An aspartate flanked by leucines marked the middle of the binding site on a DUF892 family protein from Haloferacales, placing a negative charge within a largely nonpolar stripe of helix.

Target sequence: MLYDAADDPASLSTEELREAYEAQIRRAVERVGVETAAERTGVDESDVAAVADGPAPELRLEDAAELAALDGDAPDAETIVLEVRDHLLLGMTTGVLDVDTIASNVDLDLSGQEIQQAIEGRSAMTLHELAAIQRYIEERNDR

Starting minibinder, 64 residues: MKKERKIARLERLLADYIIVKKEYEYALKNTDYDSEKAREIFEWLIEKLEERIKELKEKIKELQ

The two are predicted to dock like this:
């Protein structure tokens, strides 16, 4: 879920990749409706409505995972978050990338330390930030 | 999500991390690095892989 939303993230813009995450989330939310999705997950109903309508660049990864987990075939939210963060770390190992390199090459207002905390799950990460980071790692690894 | 399915997913991640860490340890021992920066990146990544391996093992144990 989420990290696998697009077949070729390296070929997408940051916005296109984020839209692919949102499409997966929207499909899961539509199975139960916005009100029921908010009730079951504890995600703020205004945030659920925003991602259902799009765009939702500021939606937190943990909230996105709770909503995505409403899909009957999806893993639970904890597993979704874990697999997303592990996908980023494994991509960094493939490319021999550190967080300072990522910070220098993505258009985010984040230091290498802040990116490290986000990837490790020590701070929040938004869908926009996830898309920018994932897209860069995968583009770099395609070279 | 069923416990067995979750354990199976975590075990796949753990196996991947162990393989990648082993490859990195081999590369660190058997490659002359042109720069101290490259060596530092390898060492940092090995440390992160070790932390993740430990966390995954603990999580799998909790589910069993």
């Amino acid at each position: 879920m989420l990290y696998d939303a697009a077949d070729d993230p390296a070929s997408l813009s940051t916005e296109e990749l984020r839209e692919a995450y949102e499409a997966q989330i929207r499909r899961a939310v539509e199975r139960v409706g916005v009100e029921t999705a908010a009730e079951r997950t504890g995600v703020d109903e205004s945030d659920v409505a925003a991602v259902a309508d799009g765009p939702a660049p500021e939606l937190r990864l943990e909230d996105a995972a709770e909503l995505a987990a409403l899909d009957g075939d999806a893993p639970d939210a904890e597993t979704i978050v874990l697999e997303v963060r592990d996908h980023l770390l494994l991509g960094m190992t493939t490319g021999v990338l550190d967080v300072d390199t990522i910070a220098s090459n993505v258009d985010l207002d984040l230091s290498g330390q802040e990116i490290q905390q986000a990837i490790e799950g020590r701070s929040a990460m938004t869908l926009h930030e996830l898309a920018a980071i994932q897209r860069y790692i995968e583009e770099r690894n395609d070279r | 999500m069923k416990k067995e399915r979750k354990i199976a997913r975590l075990e796949r991640l753990l196996a991947d991390y162990i393989i990648v860490k082993k490859e990195y340890e081999y590369a660190l021992k058997n490659t002359d690095y042109d720069s101290e920066k490259a060596r530092e990146i390898f060492e940092w990544l090995i440390e992160k892989l070790e932390e993740r391996i430990k966390e995954l093992k603990e999580k799998i144990k909790e589910l069993q």

That aspartate, Asp86, lay between Leu82 and the Leu89–Leu90 pair. Met92, Thr93 and Val96 extended the stripe, and acidic side chains bordered it. The binder covered this surface with two helices. Below, residues numbered above 64 always belong to the target, and the rest to the binder.

All structures and effects on binding were computed, and none was measured. Each design was made from, and compared with, the best so far, called the template.

Met1Ser, at the binder's N-terminus, lowered predicted affinity. Methionine had rested against target Pro75, Asp76 and Thr79, whereas serine found no lasting partner, probably because it was too short.

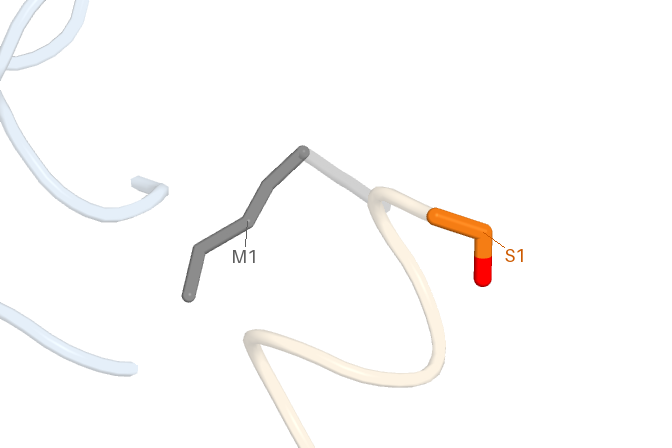
Met1Ser, with the old binder laid onto the new pose, the old side chain gray and the new orange; target residues, blue in other close-ups, are too distant to appear. Only one of the repeated predictions is pictured each time, with dashes for its possible hydrogen bonds; the text counts only contacts that most of the models share.

Leu13His/Val20Leu/Arg52Leu brought a large predicted loss. Leu13 had touched target Asp86, Val20 had met Thr93, and Arg52 had formed a salt bridge with Asp86. The variant could not be placed reliably, so the cause remained open.

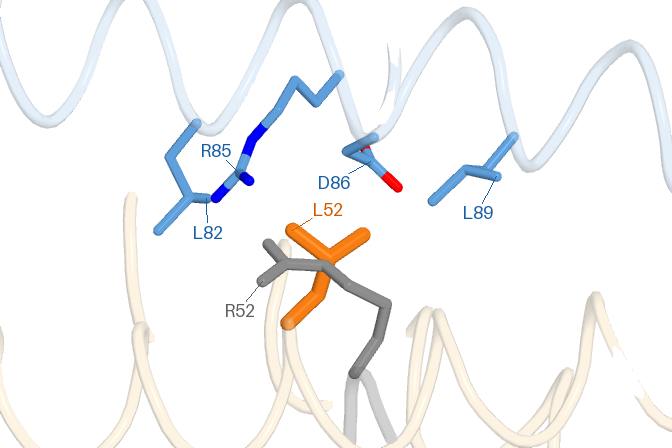
Arg52Leu with target Leu82, Arg85, Asp86 and Leu89.

Lys37Tyr/Lys48Tyr/Lys59Tyr ranked worse. The lysines had paired with target Asp98, Glu120 and Glu78, respectively. Tyr37 instead hydrogen-bonded to Asp100, Tyr48 lay against Glu120, and Tyr59 hydrogen-bonded to Glu78. Together, these neutral contacts apparently failed to replace charge pairing along the acidic border.

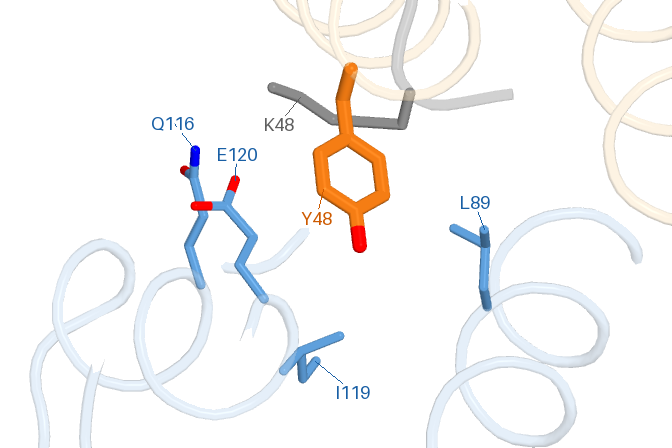
Lys48Tyr with target Leu89, Gln116, Ile119 and Glu120.

With Ile41Val/Phe42Ser/Arg52His, predicted affinity fell sharply. The mutations shortened side chains that had covered target Val96 and removed the arginine paired with Asp86. No dependable pose emerged to show which change mattered.

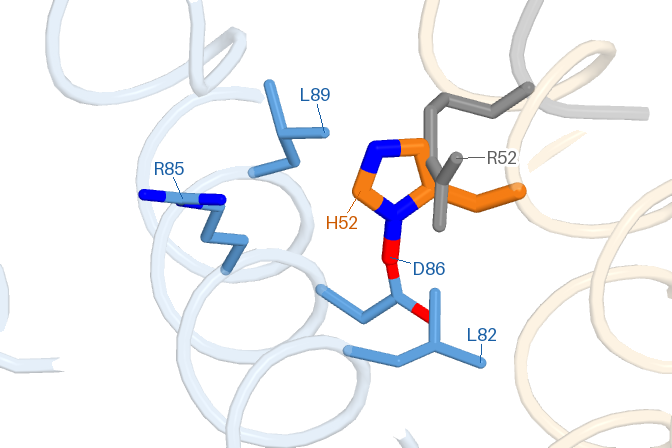
Arg52His with target Leu82, Arg85, Asp86 and Leu89.

Lys6Tyr/Tyr17Arg/Lys37Trp ranked far worse, and its placement was uncertain. Lys6 had paired with target Asp76 and Glu78, and Lys37 with Asp98, roles that neutral rings cannot fill. Arginine may also have been a poor substitute for the Tyr17 ring over Leu89 and Leu90.

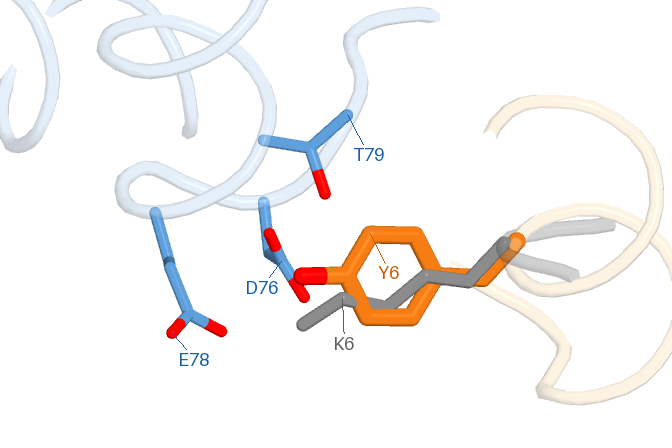
Lys6Tyr, laid onto the earlier design's pose, with target Asp76, Glu78 and Thr79.

Lys2Arg left predicted affinity essentially unchanged and was not kept. Neither side chain engaged the target steadily, and the charge was conserved.

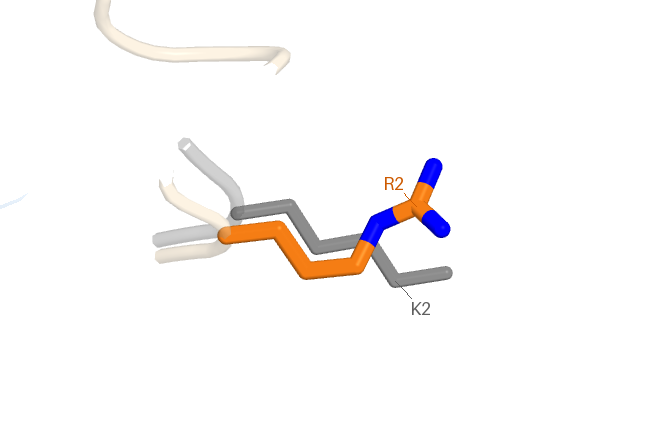
Lys2Arg, with no target residue near enough to be drawn.

Leu10Ile produced a large predicted gain and became the template. Both isomers packed from the first helix against target Leu82, while binder Lys59 lost its contact with that leucine. Branching closer to the backbone may have improved the fit, but the contacts did not explain so large an effect.

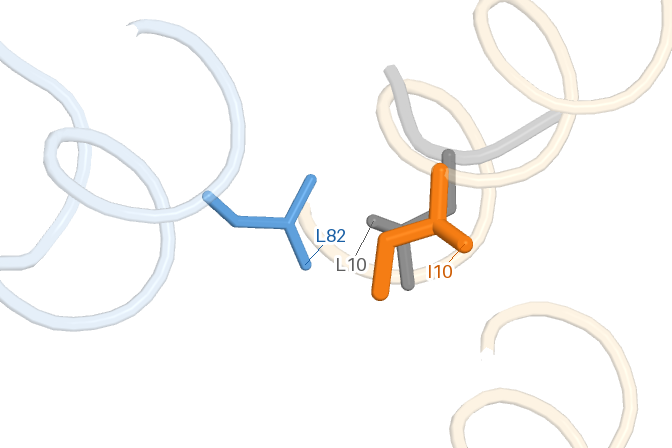
Leu10Ile with target Leu82.

Phe42Tyr, on the second helix, decreased predicted affinity. Either ring lay against target Val96, and Lys59 regained Leu82. The contacts gave no clear reason why the added hydroxyl was unfavorable.

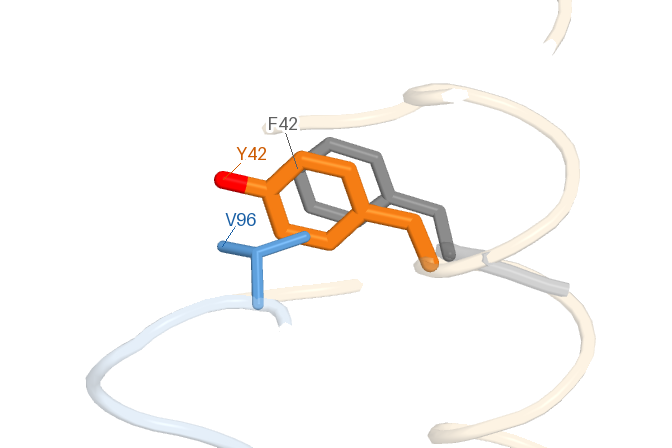
Phe42Tyr with target Val96.

Under Met1Lys/Leu49Pro/Lys59Asp, the modelled interface deteriorated greatly. Position 1 disengaged, and aspartate at 59 gave up the salt bridge to target Glu78. Pro49 still reached Thr93 and added Leu89, but proline lacks a backbone amide hydrogen and may have disturbed the second helix.

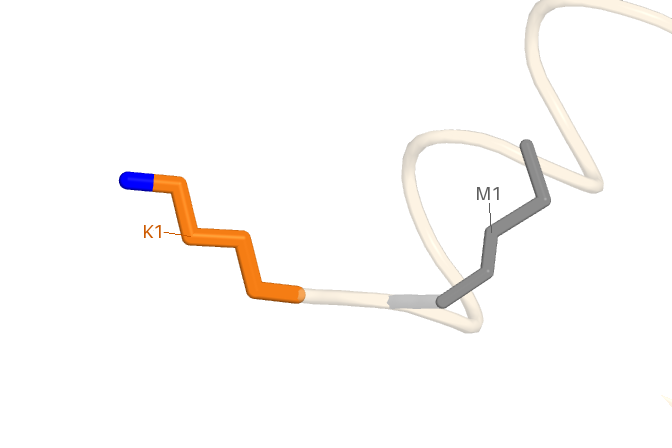
Met1Lys, with the old binder laid onto the new pose and no target residue within drawing range.

Tyr17Phe/Glu43Gln/Leu56His raised predicted affinity, and all three mutations were carried forward. Phe17 lost the hydrogen bond to target Asp86 but still covered Asp86, Leu89 and Leu90. His56 supplied a new hydrogen bond to Asp86 while preserving contact with Leu82, and position 43 had no steady partner. The aspartate thus changed donors without sacrificing nearby packing, a plausible source of the gain, although no mutation was tested alone.

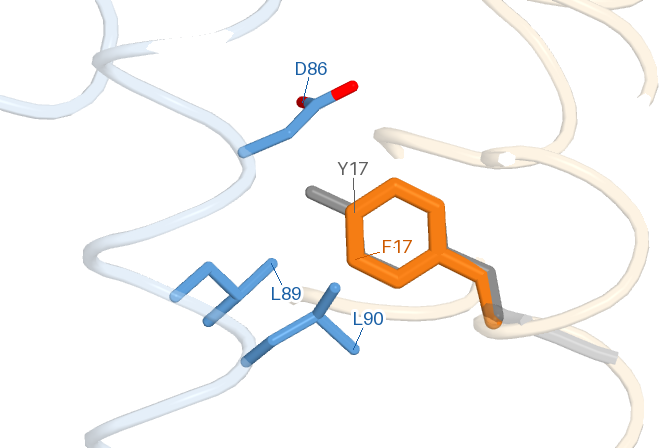
Tyr17Phe with target Asp86, Leu89 and Leu90.

Met1Ser/Lys48Met/His56Leu caused a steep fall in predicted affinity. Ser1 released target Pro75 and Asp76, Met48 touched Glu120 without pairing charges, and Leu56 lost both the Leu82 contact and the hydrogen bond to Asp86. Met1Ser had already been unfavorable alone, but the shares of the other mutations were unresolved.

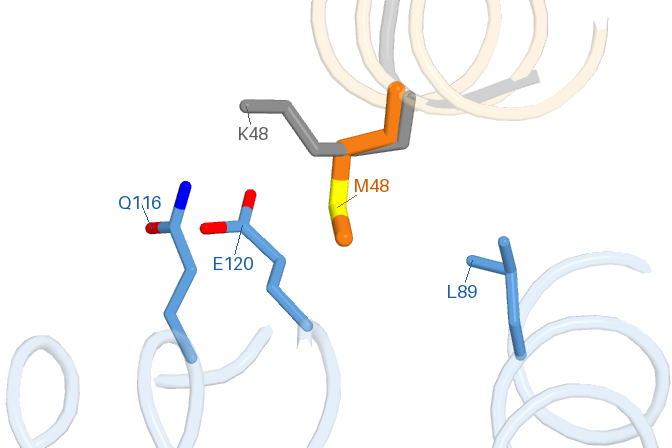
Lys48Met with target Leu89, Gln116 and Glu120.

Ile41Ala ranked far worse. Isoleucine had reached from the second helix to Val96 and Asp98 in a target loop, which alanine only grazed. This template evidently depended on nonpolar bulk there.

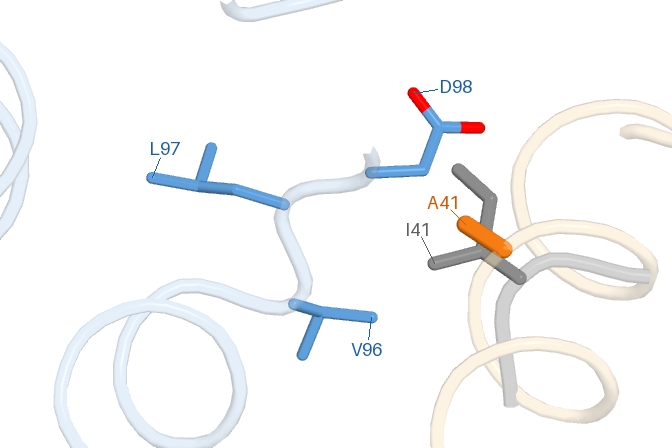
Ile41Ala with target Val96, Leu97 and Asp98.

For Lys6Tyr/Phe17Asn/Lys48Ser, the predicted loss was large. Tyr6 exchanged salt bridges to target Asp76 and Glu78 for contacts with Ala74 and Pro75. Asn17 hydrogen-bonded to Asp86 but no longer covered Leu89 and Leu90, and Ser48 lost Glu120. The new contacts seemed poor compensation for the missing ring and charges.

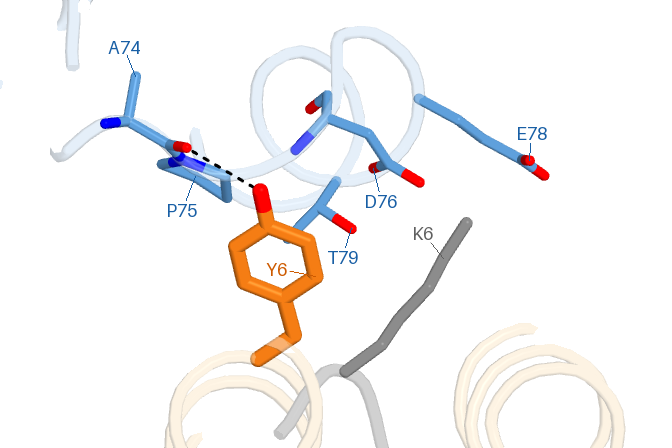
Lys6Tyr with target Ala74, Pro75, Asp76, Glu78 and Thr79.

Met1Ser/Trp44Gln/Arg52Ala lowered predicted affinity. Trp44 had spanned target Met92, Asp98, Val99 and Gln116, whereas glutamine merely brushed Asp98. Ala52 gave up the bonds to Asp86 and the Arg85 backbone, and Ser1 again disengaged. Any of these losses could have contributed.

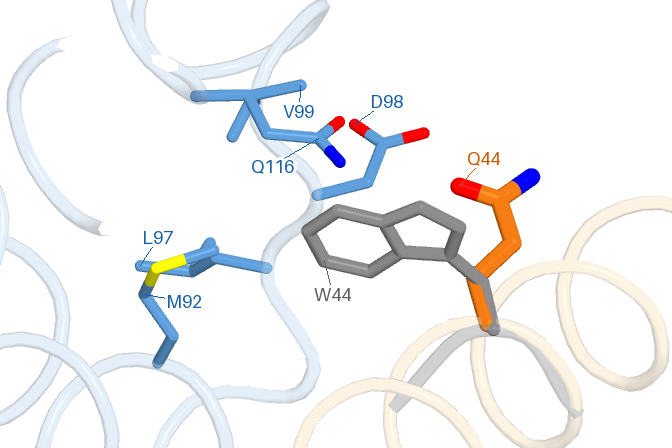
Trp44Gln with target Met92, Leu97, Asp98, Val99 and Gln116.

With Phe42Arg/Trp44Asp/Lys48Met, the modelled interface improved, and this design became the template. Arg42 kept the contact with target Val96, while Asp44 abandoned the tryptophan's packing and sat near the like-charged Asp98. Met48 lost the salt bridge but spread across Leu89, Met92, Gln116 and Glu120. It had not reached Met92 or Gln116 when tried alongside Trp44, which suggested that removing the bulky ring let the flexible methionine take over that surface. The gain could be assigned only to the combination.

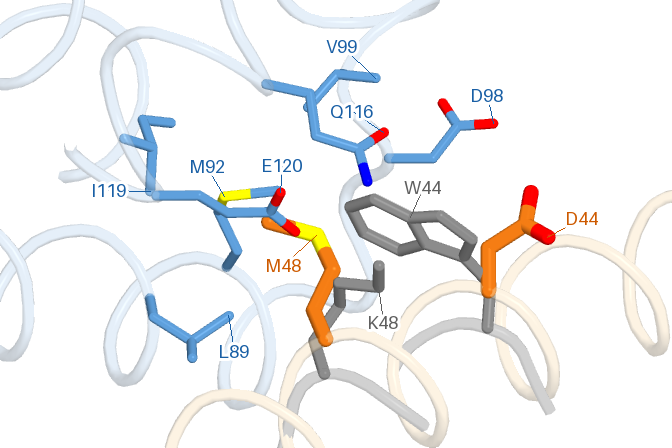
Lys48Met and Trp44Asp with target Leu89, Met92, Asp98, Gln116 and Glu120.

Tyr24His/Ile41Ala/Arg52Ala ranked about level with the template, which was retained. His24 preserved the hydrogen bond to the backbone of target Thr93, and Ala41 this time stayed against Val96 and Asp98. Ala52 lost the arginine's polar contacts, but Met48 extended to Val99 and Ile119. That repacking may explain why truncating Ile41, so costly earlier, was tolerated here.

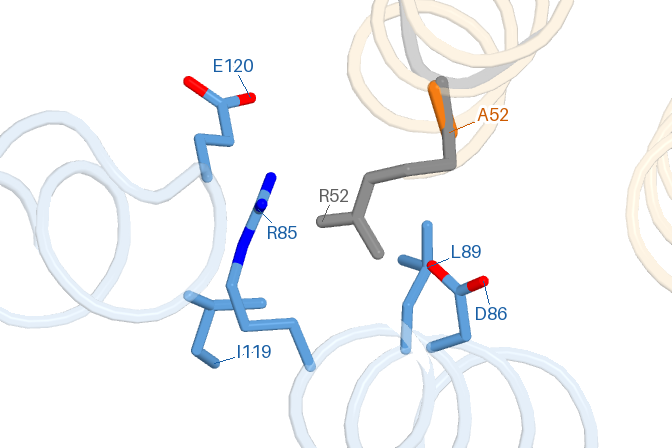
Arg52Ala with target Arg85, Asp86, Leu89, Ile119 and Glu120.

Ile10Leu/Phe17Trp/Met48Arg gave a predicted loss. Trp17 kept the ring contacts and hydrogen-bonded to target Asp86, while Arg48 paired with Glu120 but left Leu89 and Met92. Leu10 still met Leu82, yet reversed an earlier favorable mutation. That reversal and the reduced packing at 48 were both plausible causes.

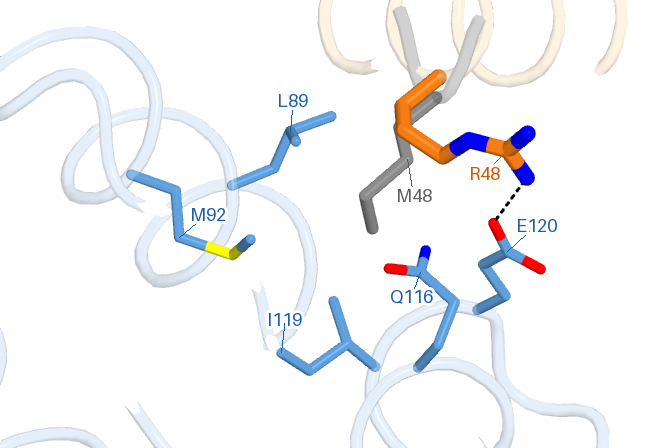
Met48Arg with target Leu89, Met92, Gln116, Ile119 and Glu120.

After Arg42Tyr/Leu49Ile/Arg52Ala, predicted affinity held roughly steady, and the template stood. Tyr42 stayed on target Val96, and Ile49 kept Thr93 but not Leu89. As Arg52's bonds disappeared, Met48 again reached Val99 and Ile119, perhaps offsetting their loss.

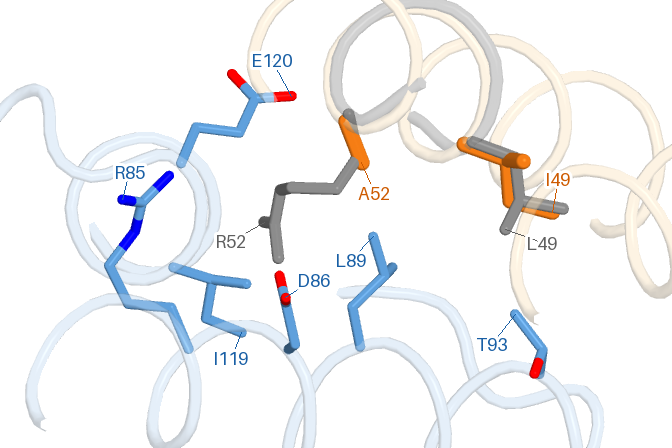
Arg52Ala and Leu49Ile with target Arg85, Asp86, Leu89, Thr93, Ile119 and Glu120.

Tyr24Trp ranked worse. The larger ring added contact with target Val96 but lost the hydrogen bond to the Thr93 backbone, and binder Leu45 also left Thr93. Since histidine had kept that bond in a design that ranked level, a well-placed polar group appeared more useful here than extra surface.

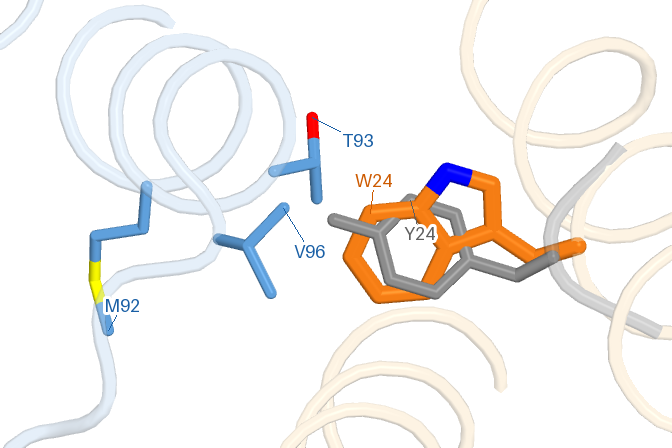
Tyr24Trp with target Met92, Thr93 and Val96.

The best design overall carried Leu10Ile/Tyr17Phe/Phe42Arg/Glu43Gln/Trp44Asp/Lys48Met/Leu56His. It ranked far better than the start, and its interface was modelled with confidence.

Final sequence: MKKERKIARIERLLADFIIVKKEYEYALKNTDYDSEKAREIRQDLIEMLEERIKEHKEKIKELQ

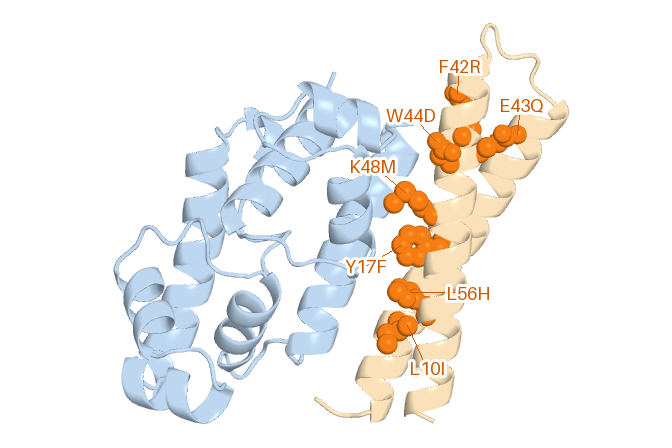
The final complex, with the target pale blue, the binder pale orange and side chains that differ from the start as orange spheres.

The predictions favored a binder that covered the target's nonpolar stripe while offering Asp86 a polar partner. At the center, this meant isoleucine at 10 against Leu82, the only gain traced to a single mutation, together with phenylalanine at 17 over Leu89 and Leu90 and histidine at 56 bonded to Asp86. Methionine suited position 48 in a design lacking Trp44. Farther along, Val20, Leu45 and Leu49 surrounded target Thr93, Tyr24 bonded to its backbone, and Ile41 covered Val96. At the edges, the preferred designs kept Met1 and basic side chains at 6, 9, 37 and 59 facing target carboxylates.

The predictions disfavored serine at 1, tryptophan at 24 and tyrosine in place of Phe42, as well as combinations that removed several border lysines, stripped the ring from 17 or put proline in the second helix. Ile41 and Arg52 depended on context: their truncation was tolerated only in designs where Met48 spread farther across the target.